Designing a minibinder against a bacterial dienelactone hydrolase domain protein

The binder covers a largely nonpolar surface on its target, a bacterial protein containing a dienelactone hydrolase domain. The surface comprises a beta strand, the helices on either side of it and nearby loops. All structures and binding outcomes described here come from computer prediction, and none has been measured.

Target sequence: MTSGCIQFSGEGDTRMAVVGYCFGGLCALDLARAAPPNLKAAVSFHGGLTAPERSNRPQITAKILLLHGWEDPIVPPAEVLAITKELTVAGADWQLHAYGHARHAFTFESANFPERGIVYDSRADERSWAAMRNHLKATLDQ

Starting binder sequence (71 residues): RRRRFDFNRSRAQLIPAPGSGYTVRRVGPNTFVVSSDDEEFTVTVRFDGDDFAIESSSPYDPEFVLFFFPN

Computed backbone of the complex, before any changes:
Amino acid sequence: MTSGCIQFSGEGDTRMAVVGYCFGGLCALDLARAAPPNLKAAVSFHGGLTAPERSNRPQITAKILLLHGWEDPIVPPAEVLAITKELTVAGADWQLHAYGHARHAFTFESANFPERGIVYDSRADERSWAAMRNHLKATLDQ
Amino acid sequence: RRRRFDFNRSRAQLIPAPGSGYTVRRVGPNTFVVSSDDEEFTVTVRFDGDDFAIESSSPYDPEFVLFFFPN
């Protein structure tokens, strides 16, 4: 899905950041993978991590923040390890924050499907929001 | 030379993920109407110094992507 990344045209030389949740998180990560000009930060909340197949793997210039629920059944630990290796090879400035016990959609207060691993976690929600805010401040102030 | 970042006067753009079934229409500087066959709701991004908030009149589909354009 994300190989068809959302196309967005800024105004001239406009700095930008992107933030996405769930599938939107994978979309944000895939935008960063494409290394468009003027993208300074990409933040993904409980998003998928799998890369689309591509022949071009540019150096990633956006500063990446992945906010991951450790118990998220959609993203097994092997994929978490794989993304850290991918981003390192791509030269990205990346951080991964893993929230213990948090599952998928941990930021949505209405998430209450524990049998599917879709559960709100108020501590992970609060901590991940603060991390995202600080990341945007630091990155866009450059 | 350094400029301290704050969110004031920043702009947002809200884009539905491909295949989500939603369309988005801007109705204010940082206010968007989100529509599908079955529902319509409003999302507003408010900026306040070094913080911001995303407000929705209904639970919105988490398959959106939000862009920030600092001032």

In the starting model, the binder's last strand pairs with the target's strand through backbone hydrogen bonds, Leu66 to Val19 and Phe68 to Ala17. On one side, binder Phe67 and Phe69 meet a patch around target Phe8 and Met16. On the other, binder Phe5, Phe7 and Phe52 lie along the target's C-terminal helix. Each step modifies the current lead, the best design so far, and is judged against it. Substitutions are always in the binder.

1. Changing Glu63 to Ser gives a poorer predicted binder. The loop glutamate rests against target Phe23, whereas serine only grazes Gly20, Tyr21 and Gly24. Binder Ile15, Val65 and Phe67 also lose nonpolar contacts, so the longer side chain may help seat the neighboring strand. The starting design remains the current lead.

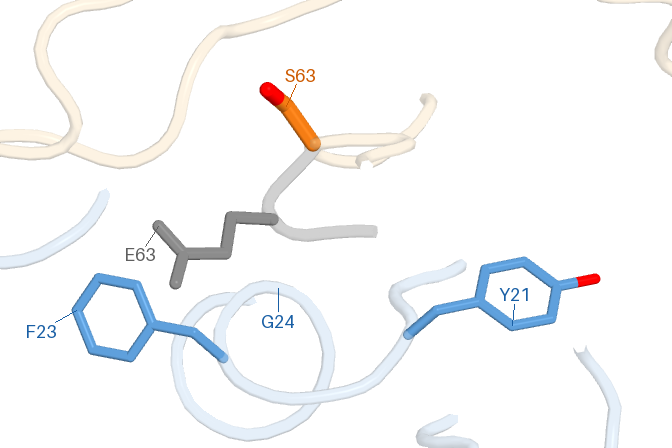
Glu63 to Ser near target Tyr21, Phe23 and Gly24, with the old side chain gray, the new one orange and target residues blue. These views use one predicted model apiece and draw its polar contacts as dashes; some don't hold up in repeat predictions, and the text doesn't count them.

2. Together, Ile15 to Phe, Asp51 to Arg and Leu66 to Met are predicted to be strongly deleterious. No reliable binding arrangement emerges. Ile15 had touched target Ile6 and Phe8, Leu66 had paired with Val19, and Asp51 had formed a salt bridge with Arg133. Arginine facing arginine could be repulsive, but this step cannot separate the three effects.

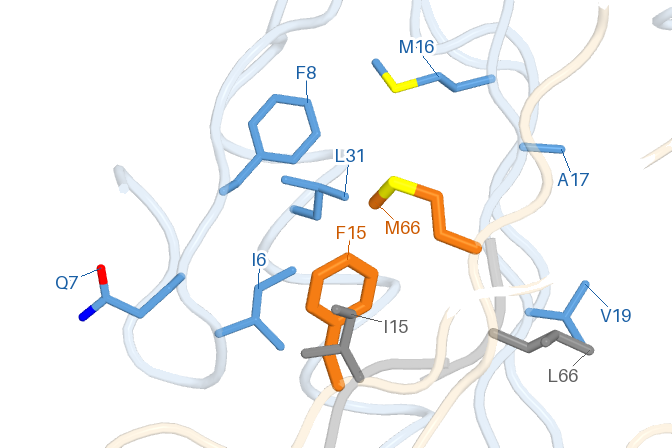
Leu66 to Met and Ile15 to Phe, with target Ile6, Phe8, Met16 and Val19 among the residues shown.

3. Replacing Phe68 with Tyr is predicted to be deleterious, and the variant cannot be placed on the target with confidence. The original ring sits against target Val19 and Leu136. Tyrosine adds only a hydroxyl, which plausibly lacks room or a hydrogen-bonding partner in these nonpolar surroundings.

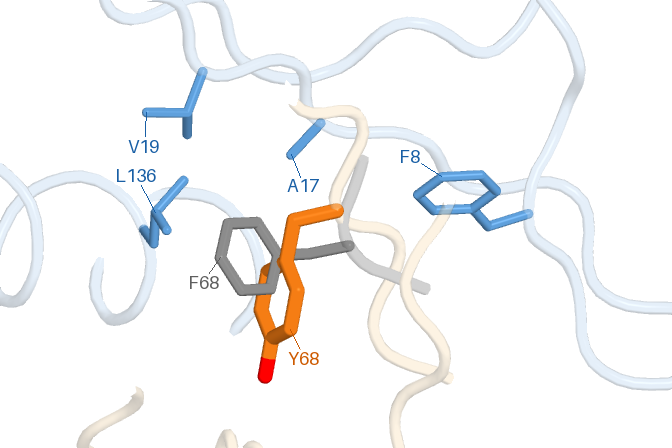
Phe68 to Tyr beside target Phe8, Ala17, Val19 and Leu136.

4. Asp50 to Pro, Glu63 to Asp and Phe67 to Asn yield a much poorer predicted binder, whose position is uncertain. Proline cannot keep the salt bridge to target Lys137, and aspartate shortens the side chain that met Phe23. Asparagine puts a small polar group where a ring touched target Phe8, Met16, Val18 and Leu31. Any of these could contribute.

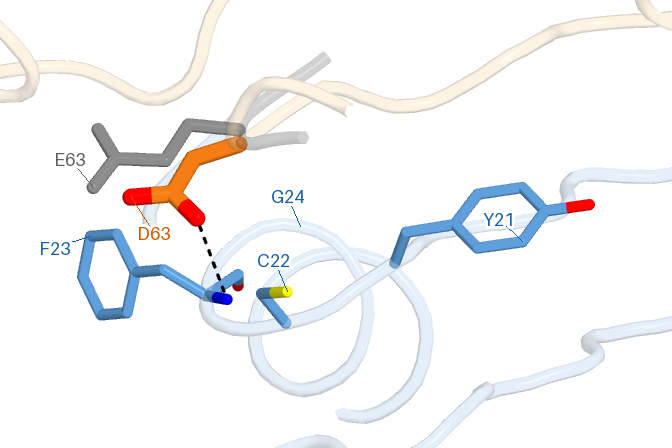
Glu63 to Asp near target Tyr21, Cys22, Phe23 and Gly24.

5. The combination of Phe7 to Met, Ile15 to Val and Asp50 to Gln is predicted to be highly deleterious. Again the model offers no dependable complex. The substitutions remove a ring from beside target Leu136 and Lys137, shorten the side chain facing Ile6 and Phe8, and neutralize the partner of Lys137. Their separate costs are unknown.

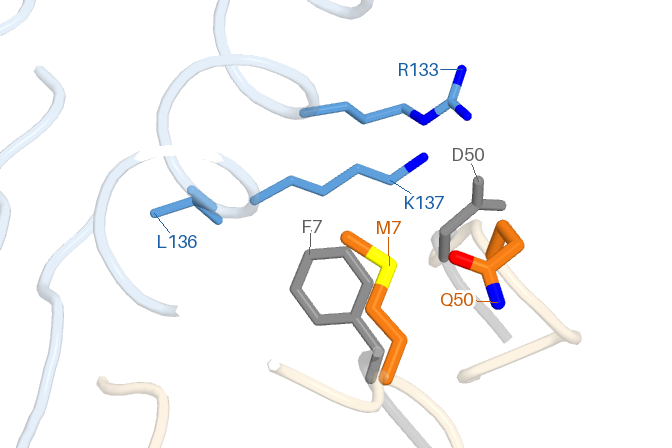
Asp50 to Gln and Phe7 to Met beside target Arg133, Leu136 and Lys137.

6. With Leu66 to Val, Phe67 to Tyr and Phe69 to Ile, the design is a poorer predicted binder. Val66 preserves the backbone bond to target Val19. Tyr67 keeps Val18 and Leu31 and reaches Ile6, but loses Phe8 and Met16, while Ile69 retains only Met16. Binder Ile15 also leaves target Phe8, and uncovering that ring is a likely part of the cost.

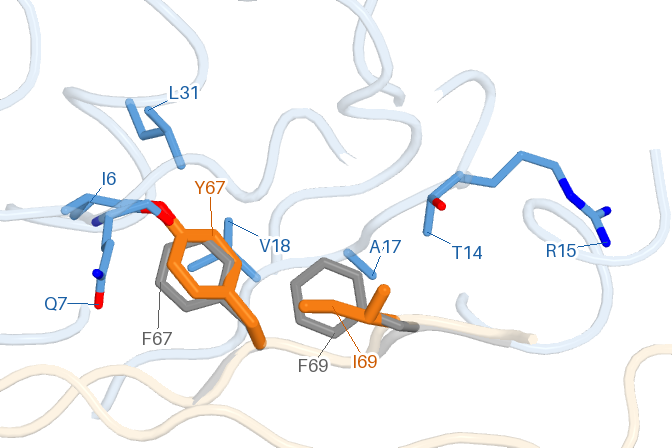
Phe67 to Tyr and Phe69 to Ile, with target Ile6, Thr14, Val18 and Leu31 among the residues shown.

7. Ser20 to Thr, Phe52 to Met and Glu63 to Ser are jointly predicted to be deleterious. Position 20 makes no lasting contact with either side chain. Met52 still meets target Trp129 and Met132 but misses Leu136, suggesting that it fills this helical site less fully than a ring. Ser63 here touches target Phe23 and hydrogen-bonds to its backbone, yet binder Ile15 and Phe69 both lose Phe8.

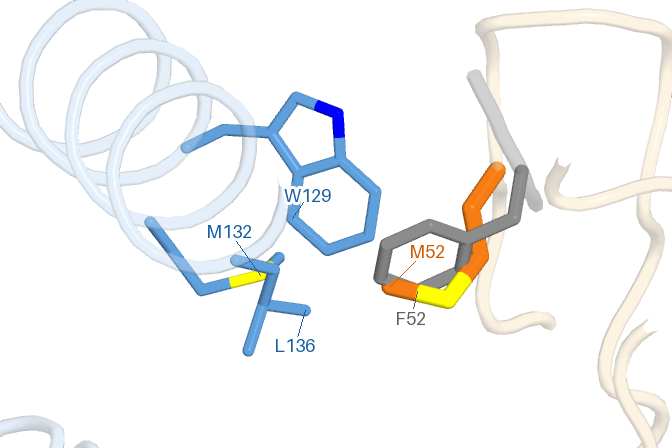
Phe52 to Met against target Trp129, Met132 and Leu136.

8. Changing Phe7 to Trp gives a better predicted binder. This loop residue keeps its contact with target Leu136 and exchanges Lys137 for Leu140. The larger indole probably covers the two leucines, one helical turn apart, more effectively. Binder Asp51 fits less closely against target Arg133, although their salt bridge persists. The Trp7 variant becomes the current lead.

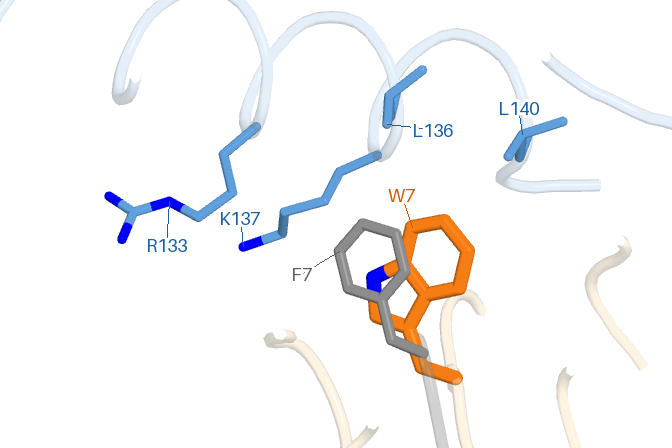
Phe7 to Trp beside target Arg133, Leu136, Lys137 and Leu140.

9. Introducing Ile15 to Glu, Glu63 to Ser and Phe68 to Tyr is predicted to be deleterious. The binder shifts, and Glu15, a charged residue at a nonpolar patch, only brushes target Ile6. Ser63 meets Cys22 and bonds to the Gly24 backbone. Tyr68 leaves target Val19 and Leu136 for Ile6, Met16, Val18 and Leu31, the site Phe67 normally occupies, which suggests that the strand has slipped out of register.

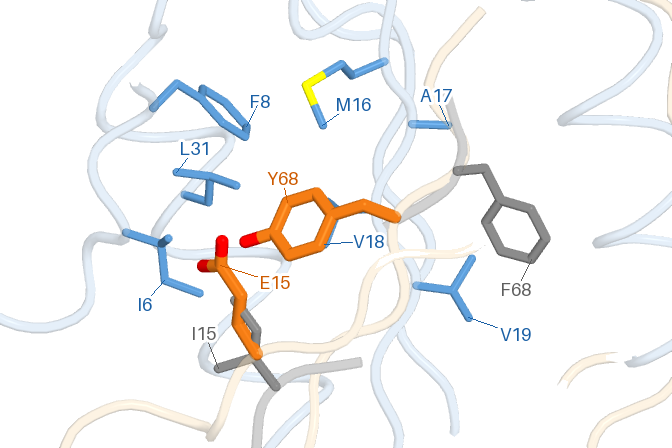
Phe68 to Tyr and Ile15 to Glu, with target Ile6, Phe8, Met16, Val18, Val19 and Leu31 among the residues shown.

10. Glu63 to Ser, now made alone in the Trp7 background, produces a much poorer predicted binder. Serine loses target Phe23 and makes only glancing contact with Tyr21 and Gly24. The binder moves, gaining a salt bridge from its Arg11 to target Glu11 but separating Ile54 from target Trp129, Phe67 from Met16 and Phe68 from Leu136. As in step 1, the effects reach well beyond the loop.

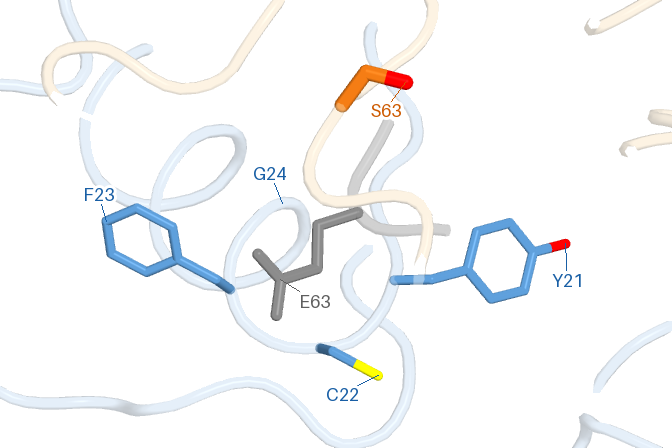
Glu63 to Ser beside target Tyr21, Cys22, Phe23 and Gly24.

11. Phe5 to Gly, Leu66 to Ala and Phe69 to Leu are predicted to be strongly deleterious as a set. Glycine hydrogen-bonds to target Asp141 through the backbone but has no ring to cover Lys137 and Leu140. In the displaced complex, Ala66 loses the strand bond to Val19, and Leu69 abandons Phe8, Thr14 and Met16 for Arg15 and Leu140. Both reduced nonpolar coverage and altered strand pairing may matter.

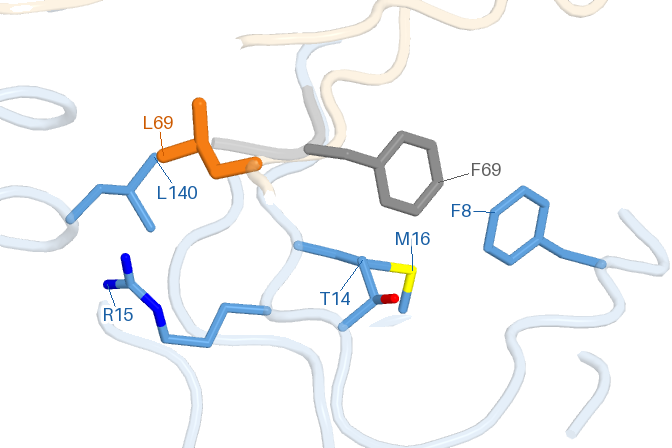
Phe69 to Leu near target Phe8, Thr14, Arg15, Met16 and Leu140.

12. A much poorer predicted binder results from Phe52 to Trp, Phe67 to Tyr and Pro70 to Glu. Despite its size, Trp52 reaches only target Trp129 and Met132, losing Arg133 and Leu136. Tyr67 leaves its nonpolar site and takes over the backbone bond to Val19 from Leu66, again suggesting a slipped strand. Glu70 scarcely meets Arg15 and gives up the proline's contact with Leu140.

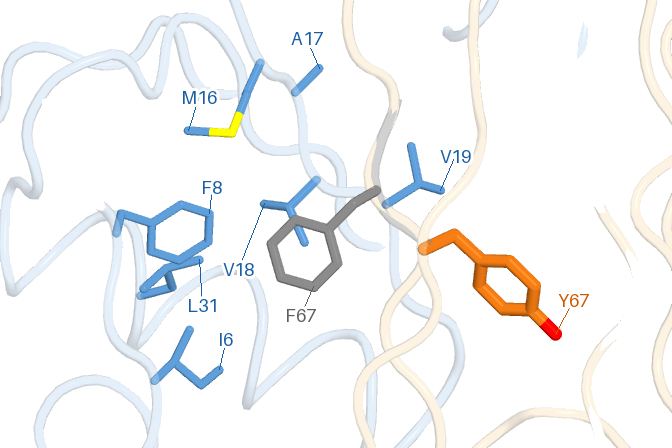
Phe67 to Tyr, with target Phe8, Met16, Val18, Val19 and Leu31 among the residues shown.

13. On its own, Leu66 to Met is predicted to be deleterious. Methionine gains side-chain contact with target Met16 and Val18, but the backbone hydrogen bond to Val19 disappears. The added contact apparently does not compensate for disturbed strand pairing.

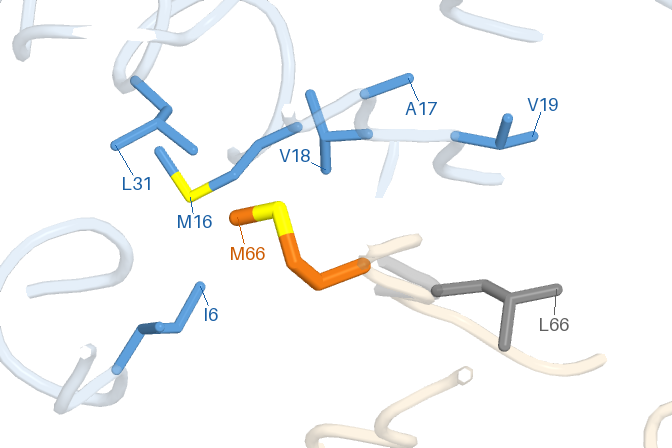
Leu66 to Met, with target Met16, Ala17, Val18 and Val19 among the residues shown.

14. The combination of Gln13 to Val, Pro18 to Arg and Tyr60 to Met is predicted to be beneficial. Valine, well suited to a strand, settles against target Phe8, which glutamine only grazed. Arg18 gives up the proline's contacts with Ile6 and Phe23 but forms a backbone hydrogen bond with Cys5, possibly using the amide hydrogen that proline lacks. Met60, like the tyrosine, only skims Phe108. Elsewhere, binder Arg11 pairs with target Glu11, Pro62 meets Phe108 and Val65 meets Val18. No single substitution can be credited, and all three enter the current lead.

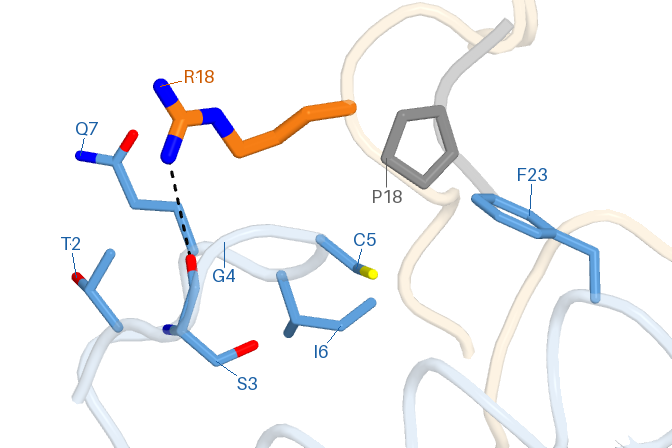
Pro18 to Arg beside target residues Thr2 through Gln7 and Phe23.

15. Phe5 to Tyr, Ile15 to Val and Leu66 to Phe make a far poorer predicted binder. Tyr5 keeps target Lys137, Leu140 and Asp141, and Phe66 keeps the bond to Val19. Val15 retains Phe8 but loses Ile6, while binder Trp7 loses Leu140. These modest contact changes do not fully explain so large a decline.

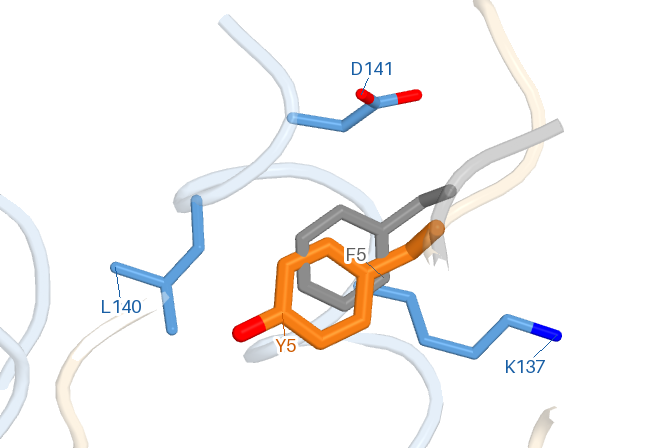
Phe5 to Tyr beside target Lys137, Leu140 and Asp141.

16. Asp50 to Gln, Met60 to Tyr and Pro70 to Asp are together predicted to be severely deleterious. Gln50 replaces the salt bridge to target Lys137 with a hydrogen bond, and Tyr60 makes no stable contact. Asp70 gains a salt bridge and a backbone bond with Arg15 but loses Leu140. Binder Arg2 comes near that same positive Arg15, and Phe5 and Trp7 lose contacts along the helix. The new polar bonds seem insufficient to offset these changes.

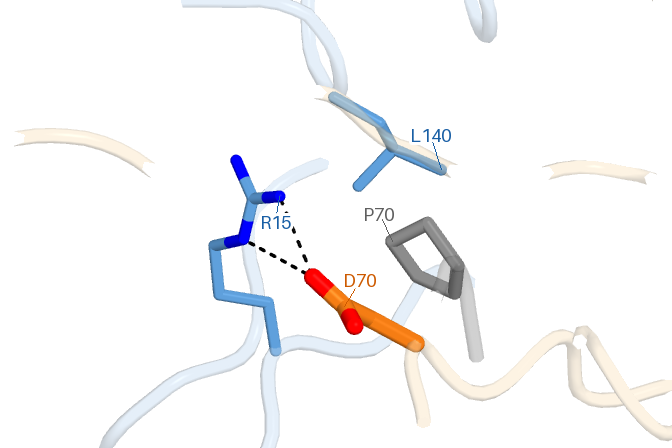
Pro70 to Asp near target Arg15 and Leu140.

17. Substituting Phe68 to Ile gives a poorer predicted binder. The backbone bond to target Ala17 survives, but the shorter side chain reaches neither Val19 nor Leu136, and binder Phe52 loses Arg133. Taken with step 3, this suggests that the site needs both the reach and the nonpolar tip of phenylalanine.

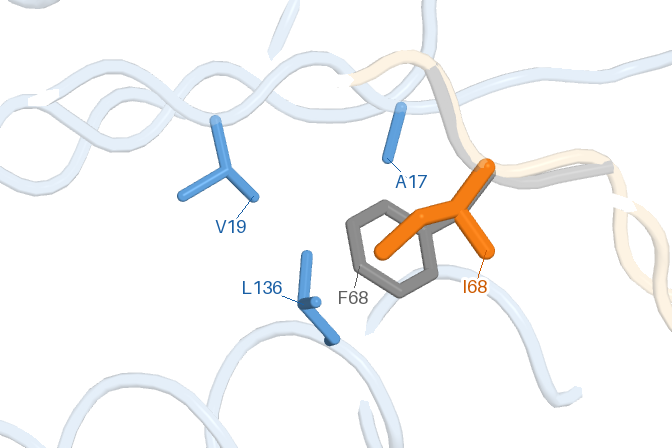
Phe68 to Ile beside target Ala17, Val19 and Leu136.

18. Asp51 to Gln is predicted to be deleterious. From its strand, glutamine still touches and hydrogen-bonds to target Arg133, but it cannot form a salt bridge, and neighboring binder Phe52 loses its contact with that arginine. The negative charge itself therefore appears useful.

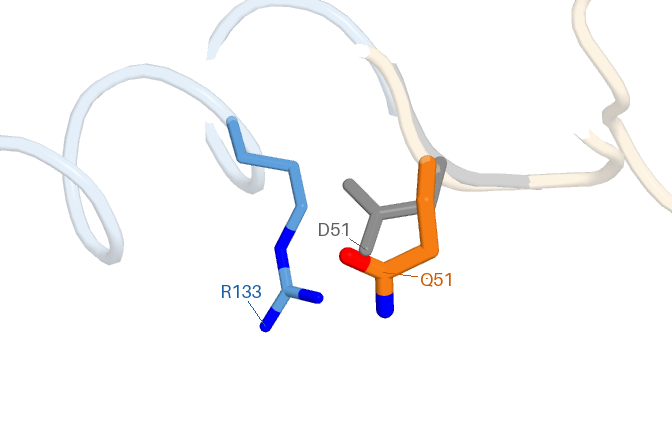
Asp51 to Gln facing target Arg133.

19. With Arg3 to Lys, Phe64 to Asp and Phe67 to Leu, the design is a much poorer predicted binder. No credible docked arrangement is found. Arg3 had only light contact with target Asp141, as had Phe64 with Gly20 and Gly24, whereas Phe67 spanned Ile6, Phe8, Met16, Val18 and Leu31. Losing that ring is a plausible cause, although a charge at position 64 could also upset the strand.

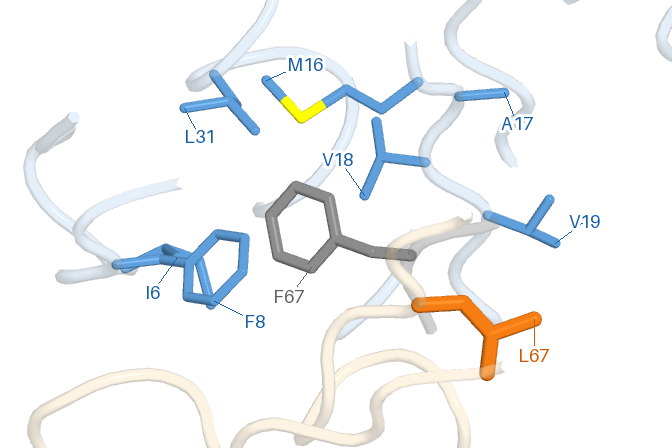
Phe67 to Leu, with the variant superimposed on the earlier design's pose, near target Ile6, Phe8, Met16, Val18 and Leu31.

The best design overall comes from step 14 and carries Phe7 to Trp, Gln13 to Val, Pro18 to Arg and Tyr60 to Met. It is a far better predicted binder than the starting design, and its interface is modelled with confidence.

Final binder sequence: RRRRFDWNRSRAVLIPARGSGYTVRRVGPNTFVVSSDDEEFTVTVRFDGDDFAIESSSPMDPEFVLFFFPN

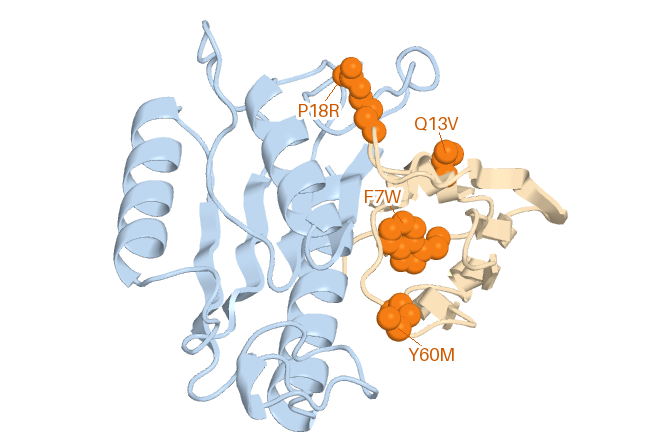
The whole final complex, with the target pale blue, the binder pale orange and side chains that differ from the start as orange spheres.

For this target, the predictions favor a binder strand held in register, with Leu66 and Phe68 bonded to the backbone of target Val19 and Ala17 and nonpolar side chains on both faces. Phenylalanine is preferred at 68, against target Val19 and Leu136, over both tyrosine and isoleucine. On the opposite face, binder Val13, Ile15, Val65, Phe67 and Phe69 cover the patch around target Ile6, Phe8, Met16 and Val18, while the backbone of Arg18 bonds to Cys5.

Along the target's C-terminal helix, the predictions favor tryptophan at binder position 7, against Leu136 and Leu140, supported by Phe5, Phe52, Ile54 and Pro70. At the margins they favor Asp51 opposite target Arg133, Glu63 rather than serine beside Phe23, and probably Asp50 opposite Lys137. The evidence is firmest at positions 7, 51, 63, 66 and 68, which were each changed alone. Substitutions to avoid are those that shrink the aromatic side chains, bring polar groups into the nonpolar sites, remove the acidic partners of the helix or shift the strand pairing, even when they add a contact elsewhere.